Client: The target is a bacterial thioredoxin-like fold domain-containing protein.

Target sequence: MPKRLNADKRESDPVGLPLLQVYVARHCPNCEEARRLARLADSLFPTLTVHVIDLDESSADGVDVFAVPTYVLNGRVCFLGNPSEEELWERLGRLVESSAKMR

Starting binder: MALFKREEKEYIEKILRQFDANPPRILKRRRSREAKKAQIRDWLENVVPDADDEIIDRFADFIADIIKDNPGYIILRLLLRRQRDALQ

Co-folded model of the target and the binder:
């Protein structure tokens, strides 16, 4: 049995921490690229929470999107379809910077 | 009478750029026009952040109406390009 870790340190997310949700589905040619961009975003922005939501795996309880891929940043749709890497990094950078200033 | 003004051509070009490389697939699910318009408004505030709320609302109505009649992006791109070209 591996040692138990002291894992109950909850870091509650107060209002303002950046969240990226990327909605995808099966039979979506551009959704493989969206998954790639989500992985890169997670790696490049340490304070960003990134969730990939696959509409075909379970019913989504979040934003009821009408297209895939769809990028939702802090509850607001920012991209319909894939952005370029430059557009995405610029937008995420602004959010991360804005969150740091509010703190 | 025109749907868009000459100074709004720049906004149309920003919208078209979003669709050119990696267009979205529109889902065949029952959704109210109001719900779709709200998400389109959010998206437009990101794409054309310097546009007035009235301008955002007009573009959102235009896009929502086209998407209702044609679930693909091709007709949306065609109609946006025609609006852009009419504003030369």
């Amino acid at each position: 049995m591996p040692k138990r870790l002291n894992a109950d340190k909850r870091e509650s997310d107060p209002v303002g921490l950046p969240l990226l949700q990327v909605y995808v589905a099966r039979h979506c040619p551009n959704c493989e690229e969206a998954r790639r961009l989500a992985r890169l975003a997670d790696s490049l922005f340490p304070t960003l929470t990134v969730h990939v939501i696959d509409l075909d795996e379970s019913s989504a309880d979040g934003v009821d999107v009408f297209a895939v891929p769809t990028y939702v940043l802090n509850g607001r749709v920012c991209f319909l379809g894939n952005p370029s890497e430059e557009e995405l990094w610029e937008r995420l950078g602004r959010l991360v910077e804005s969150s740091a200033k509010m703190r | 009478m025109a749907l868009f003004k000459r100074e709004e051509k720049e906004y149309i070009e920003k919208i078209l750029r979003q669709f050119d490389a990696n267009p979205p697939r529109i889902l065949k699910r029952r959704r109210s026009r109001e719900a779709k318009k709200a998400q389109i408004r959010d998206w437009l505030e990101n794409v054309v952040p310097d546009a007035d709320d009235e301008i955002i609302d007009r573009f959102a109505d235009f896009i929502a109406d086209i998407i209702k009649d044609n679930p693909g992006y091709i007709i949306l791109r065609l109609l946006l390009r025609r609006q852009r070209d009419a504003l030369q």

Consultant: All structures and outcomes here are computed rather than measured.

Client: What happens with phenylalanine in place of the binder's Gln18 and glutamate in place of Asp42?

Consultant: Predicted binding is greatly reduced. Gln18, in the first helix, originally hydrogen-bonds to target Glu87, while Asp42, in the second, forms a salt bridge with target Arg76. The variant cannot be placed reliably, so its contacts offer no explanation.

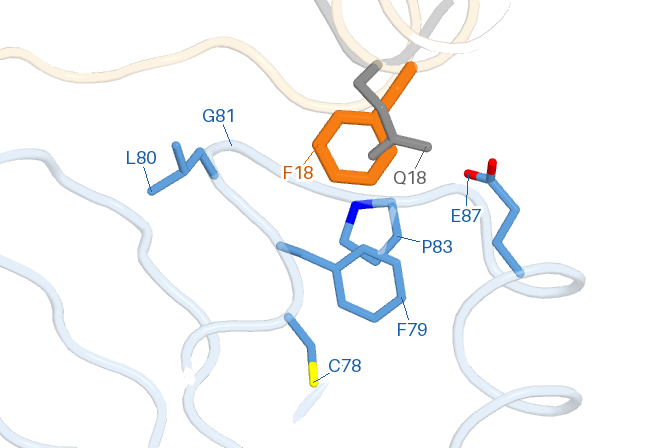
Phenylalanine (orange) in place of Gln18 (gray) is overlaid on the earlier pose, near target Phe79, Leu80 and Glu87 (blue). Each close-up shows one of several predicted models, with close polar atoms joined by dashes; the discussion ignores those that don't recur across predictions.

Client: And glycine in place of Gln18, with tyrosine in place of Arg31?

Consultant: Again predicted binding is sharply reduced, with no dependable pose. Glycine cannot reach target Glu87, and tyrosine lacks the charge for loop residue Arg31's salt bridge with target Asp64. Either loss could matter.

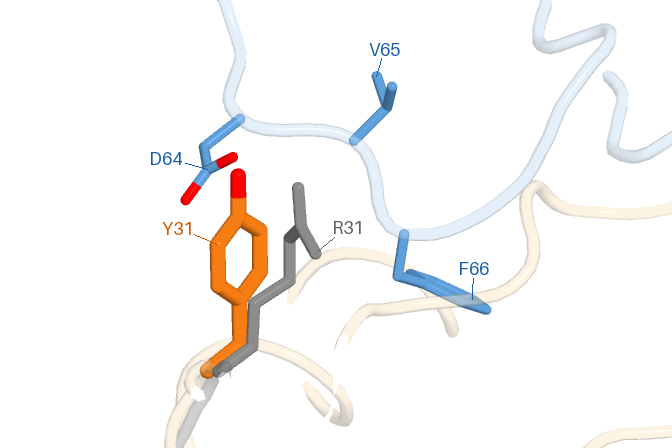
Tyrosine in place of Arg31 is overlaid on the earlier pose, near target Asp64, Val65 and Phe66.

Client: What about tyrosine in place of Gln18 and glutamine in place of Lys36?

Consultant: Predicted binding is essentially unchanged, so the start remains the running best. Tyrosine trades the bond to target Glu87 for packing against target Phe79 and Leu80 and a hydrogen bond to the latter's backbone, perhaps an even exchange. Gln36, like lysine, touches target Phe66.

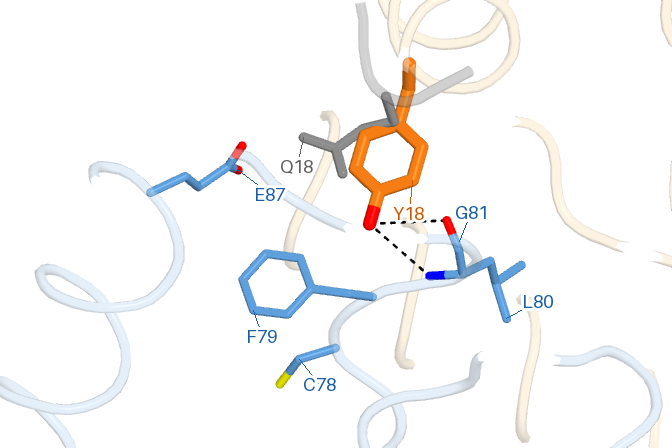
Tyrosine in place of Gln18 appears with target Phe79, Leu80 and Glu87.

Client: How about arginine in place of Lys36 and glutamine in place of Asp42?

Consultant: Predicted binding is improved, making this design the running best. Arg36 still rests on target Phe66. Gln42 gives up the salt bridge with target Arg76 but keeps its packing and hydrogen-bonds to the backbone of target Val77. A neutral amide may suit that strand, though neither edit is tested alone.

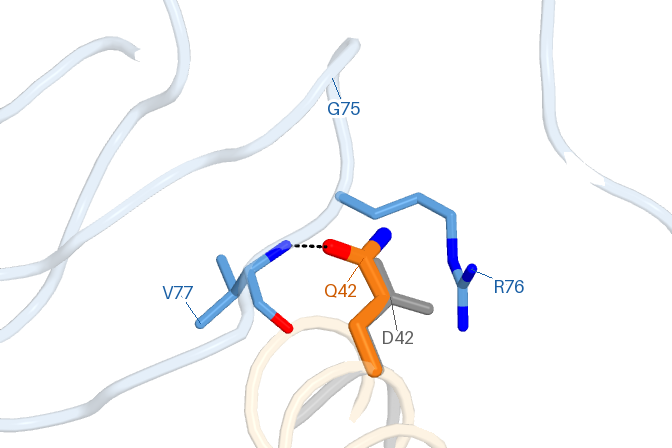
Glutamine in place of Asp42 is shown beside target Arg76 and Val77.

Client: From there, methionine in place of Ile40 and phenylalanine in place of Trp43?

Consultant: That pair reduces predicted binding. In the second helix, Ile40 touches target Phe66, whereas methionine meets target Leu80. Phe43 retains tryptophan's contacts with target Val77, Phe79 and Leu80. The redirected packing or the smaller ring may be responsible.

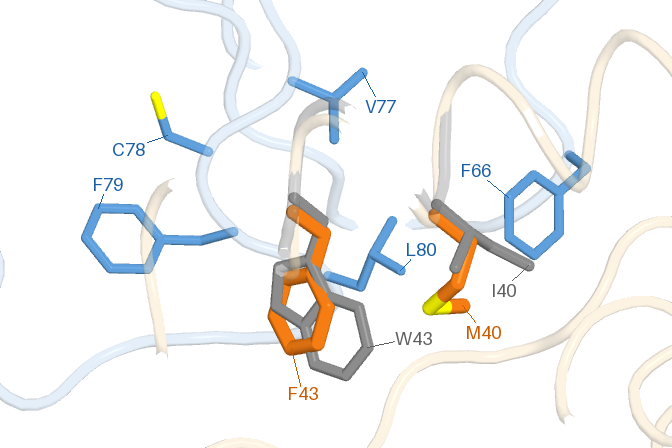
Phenylalanine in place of Trp43 and methionine in place of Ile40 appear with target Phe66, Val77, Phe79 and Leu80.

Client: What of aspartate in place of Arg25 and proline in place of Leu27?

Consultant: Predicted binding is heavily reduced, and no trustworthy pose emerges. The original loop residues pair backbone to backbone with target Val68 and Phe66, respectively. Proline has no amide hydrogen and could disrupt that pairing, although the charge reversal may also hurt.

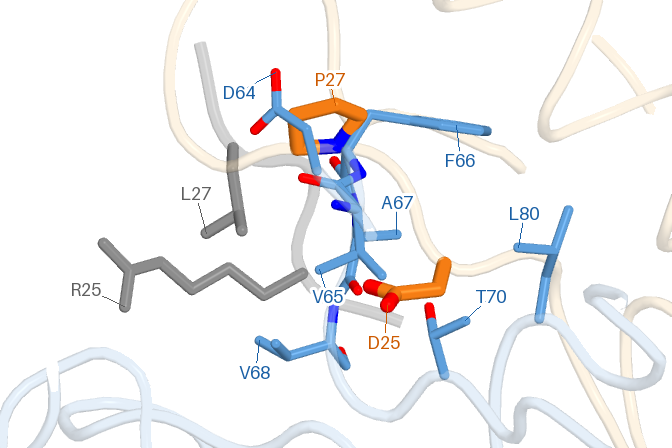
Proline in place of Leu27 and aspartate in place of Arg25 are overlaid on the earlier pose, near target Phe66, Ala67 and Val68.

Client: And serine in place of Arg30, with lysine in place of Arg31?

Consultant: The result is much reduced predicted binding. In the running best, Arg30 only grazes the target and Arg31 leans on target Phe66; neither replacement holds a stable contact. The binder shifts, losing contacts with target Phe66, Arg76 and Cys78, so this loop may help position it.

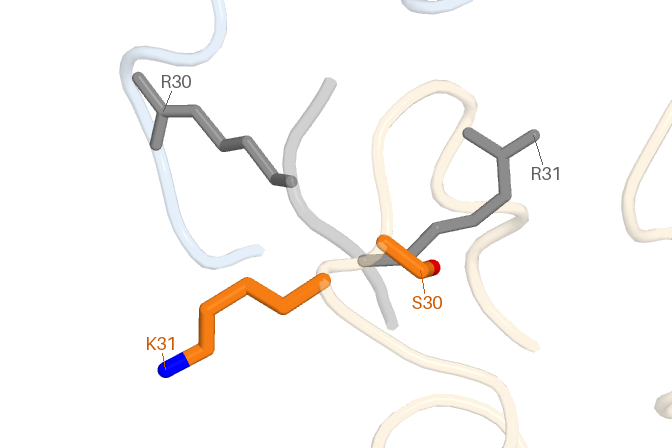
Lysine in place of Arg31 and serine in place of Arg30 are shown with the old binder overlaid on the new pose.

Client: What about valine in place of Arg31 and aspartate in place of Glu45?

Consultant: This design improves predicted binding and becomes the running best. Val31 sits against target Asp64 as well as Phe66, while the shorter Asp45 preserves the salt bridge to target Arg76. Compact side chains may fit better, but their contributions cannot be separated.

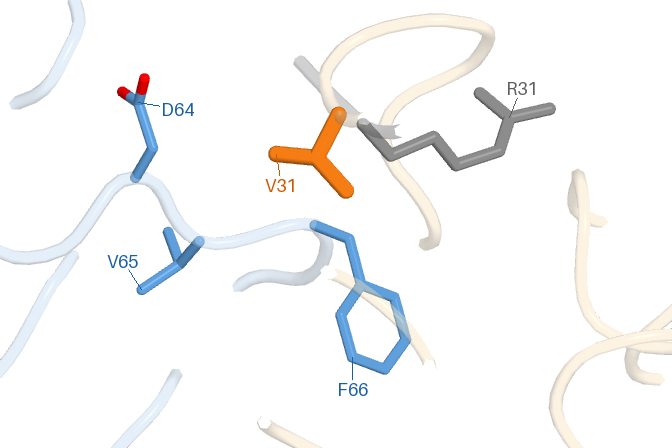
Valine in place of Arg31 appears beside target Asp64, Val65 and Phe66.

Client: Next, phenylalanine in place of Ile26 and tyrosine in place of Gln39?

Consultant: Predicted binding is strongly reduced. Both rings keep contact with target Phe66, and Phe26 also reaches target Ala67, but Tyr39 loses glutamine's hydrogen bond to the backbone of target Asp64. That loss, or crowding, may outweigh the added packing.

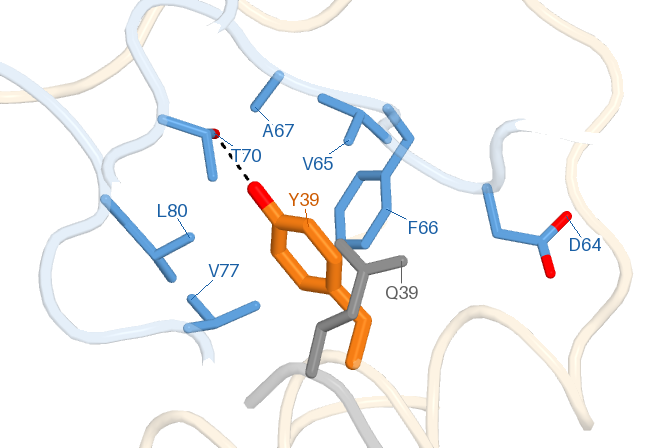
Tyrosine in place of Gln39 is drawn with target Asp64, Val65, Phe66 and Val77.

Client: How do isoleucine in place of Leu27 and phenylalanine in place of Arg36 fare?

Consultant: They greatly reduce predicted binding. Ile27 keeps the backbone pairing but loses target Val65, perhaps because it branches closer to its own backbone. Phe36 still meets target Phe66. Elsewhere, binder Val31 loses that ring and binder Gln18 loses its bond to target Glu87.

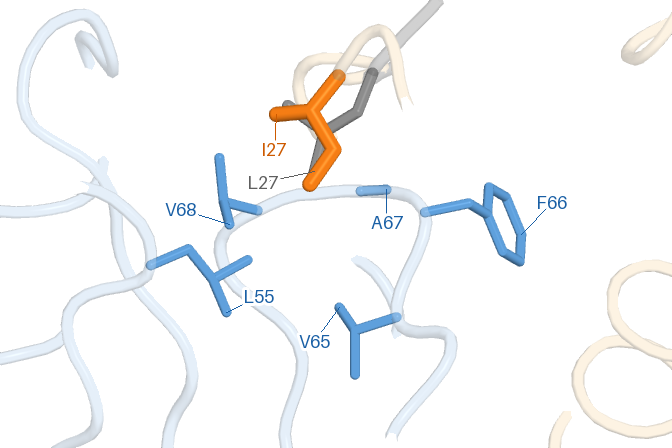
Isoleucine in place of Leu27 appears with target Val65, Phe66, Ala67 and Val68.

Client: And isoleucine in place of Val31, with glutamate in place of Ile40?

Consultant: Predicted binding is reduced by a wide margin. Both positions still touch target Phe66, and Ile31 keeps target Asp64, so the contacts do not explain it. Plausibly, burying glutamate's charge against an aromatic ring is costly.

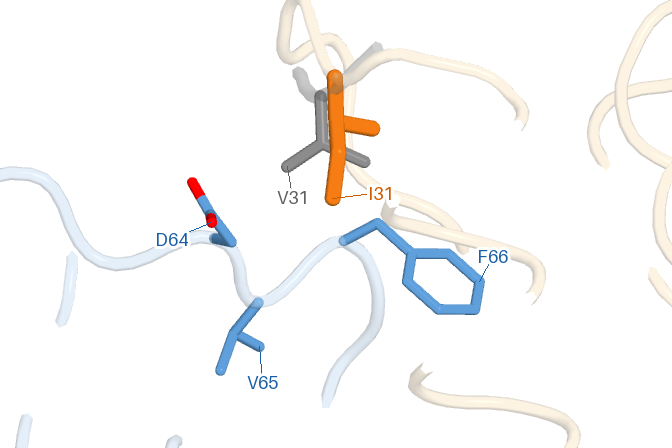
Isoleucine in place of Val31 is shown near target Asp64, Val65 and Phe66.

Client: What about phenylalanine in place of Arg25 and methionine in place of Ile67?

Consultant: Predicted binding is improved, and both edits join the running best. Phe25 retains the backbone bond with target Val68 and adds packing against target Pro29 and Val68, a nonpolar surface suited to a ring. Met67 only brushes target Phe66, which isoleucine rests against, while binder Gln39 gains a bond to that residue's backbone. The new ring is a plausible but unproven cause.

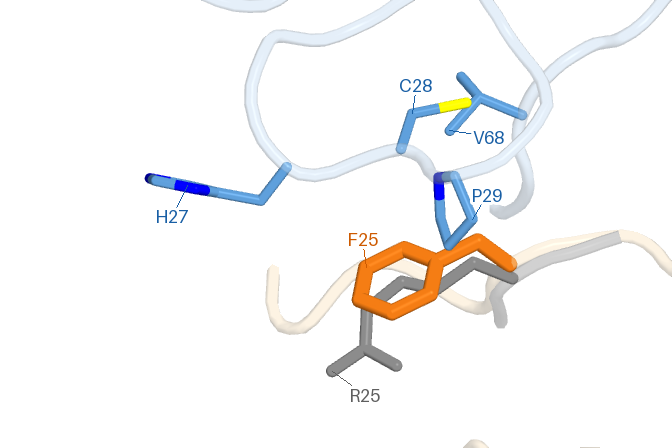
Phenylalanine in place of Arg25 appears with target His27, Pro29 and Val68.

Client: Then leucine in place of Arg29 and valine in place of Ala35?

Consultant: These leave predicted binding about the same, and neither is kept. Leu29 loses arginine's bond to the backbone of target Val63, and Val35 makes less contact with target Asp64 than alanine. New packing elsewhere, against target Leu55, Val65 and Leu80, may compensate.

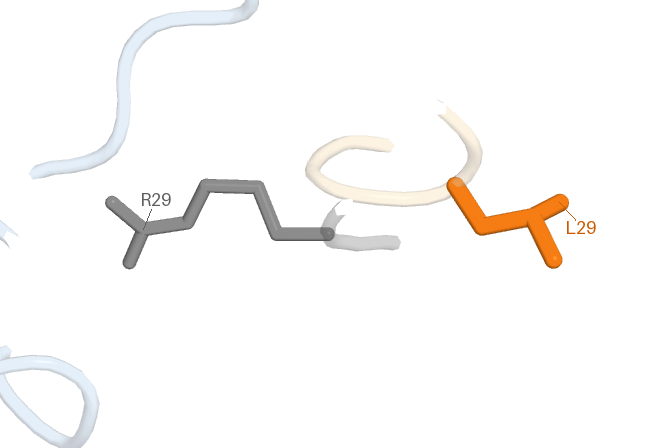
Leucine in place of Arg29 is shown with the old binder overlaid on the new pose.

Client: What of tyrosine in place of Phe25 and lysine in place of Ile40?

Consultant: Predicted binding is severely reduced. Tyr25 keeps target Val68 but loses target Pro29, and Lys40 leaves target Phe66 for Leu80. Both edits add polarity at nonpolar surfaces, which may explain the drop.

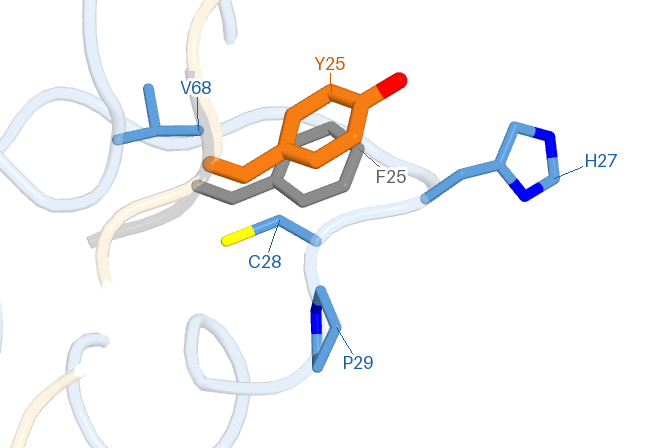
Tyrosine in place of Phe25 is drawn beside target His27, Pro29 and Val68.

Client: And phenylalanine in place of Val31, with isoleucine in place of Gln42?

Consultant: There is a large reduction in predicted binding. Phe31 adds contact with target Val65, but isoleucine cannot make glutamine's hydrogen bond to target Val77. Binder Asn46 also switches its bond from the backbone of target Cys78 to Val77. Disturbed bonding along this strand may be the cost.

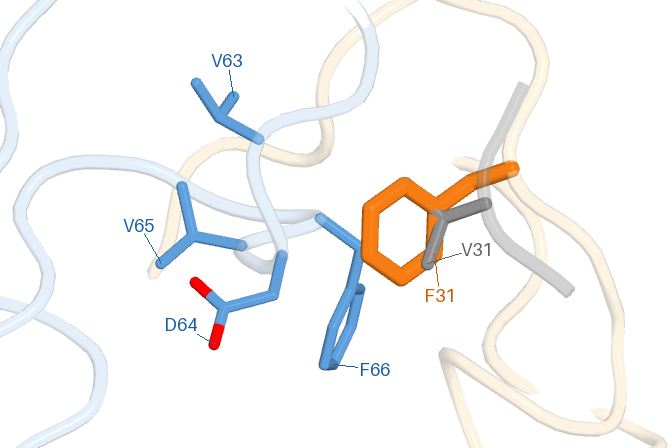
Phenylalanine in place of Val31 appears with target Asp64, Val65 and Phe66.

Client: How about alanine in place of Val31 and lysine in place of Arg36?

Consultant: Predicted binding is reduced. Lys36 still touches target Phe66, but Ala31 loses that ring and keeps only target Asp64. Alanine may be too small, though lysine could share the blame.

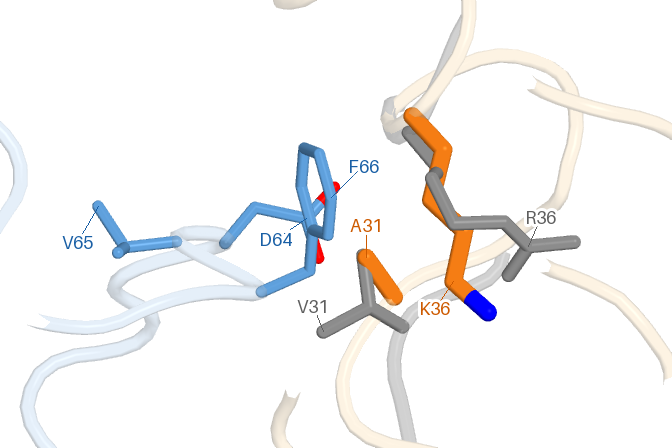
Alanine in place of Val31 and lysine in place of Arg36 are shown near target Asp64, Val65 and Phe66.

Client: Which design is best overall?

Consultant: The one carrying Phe25, Val31, Arg36, Gln42, Asp45 and Met67. Its predicted binding is greatly improved over the start, and its interface is modelled with confidence.

Final binder: MALFKREEKEYIEKILRQFDANPPFILKRRVSREARKAQIRQWLDNVVPDADDEIIDRFADFIADIMKDNPGYIILRLLLRRQRDALQ

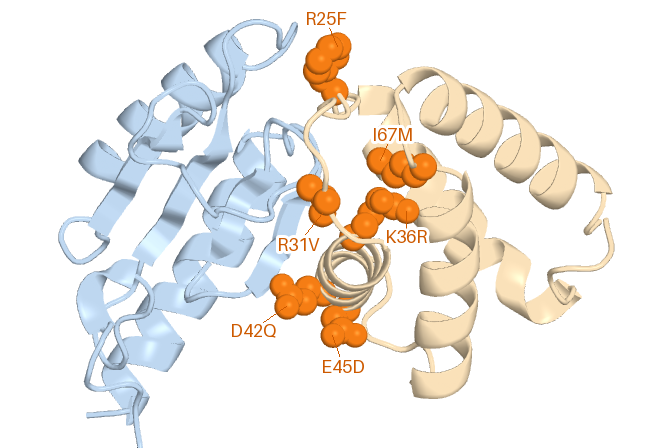
The whole complex shows the target in pale blue and the binder in pale orange, with side chains changed from the start as orange spheres.

Client: What does this target want from a binder?

Consultant: The predictions favor a loop whose positions 25 and 27 pair with the backbone of target Val68 and Phe66, with binder Phe25 covering target Pro29. Around target Phe66, they favor the binder's aliphatic Ile26, Leu27, Val31 and Ile40, alongside Arg36 and the hydrogen-bonding Gln39.

Along the target's strand, they favor amides at binder positions 42 and 46 to bond with the backbone, an acid at 45 for target Arg76, and tryptophan at 43 against target Phe79 and Leu80.

They discourage proline at binder position 27, charge at 40, and rings at 26, 31, 36 or 39. Because the edits come in pairs, each single-position preference remains an inference.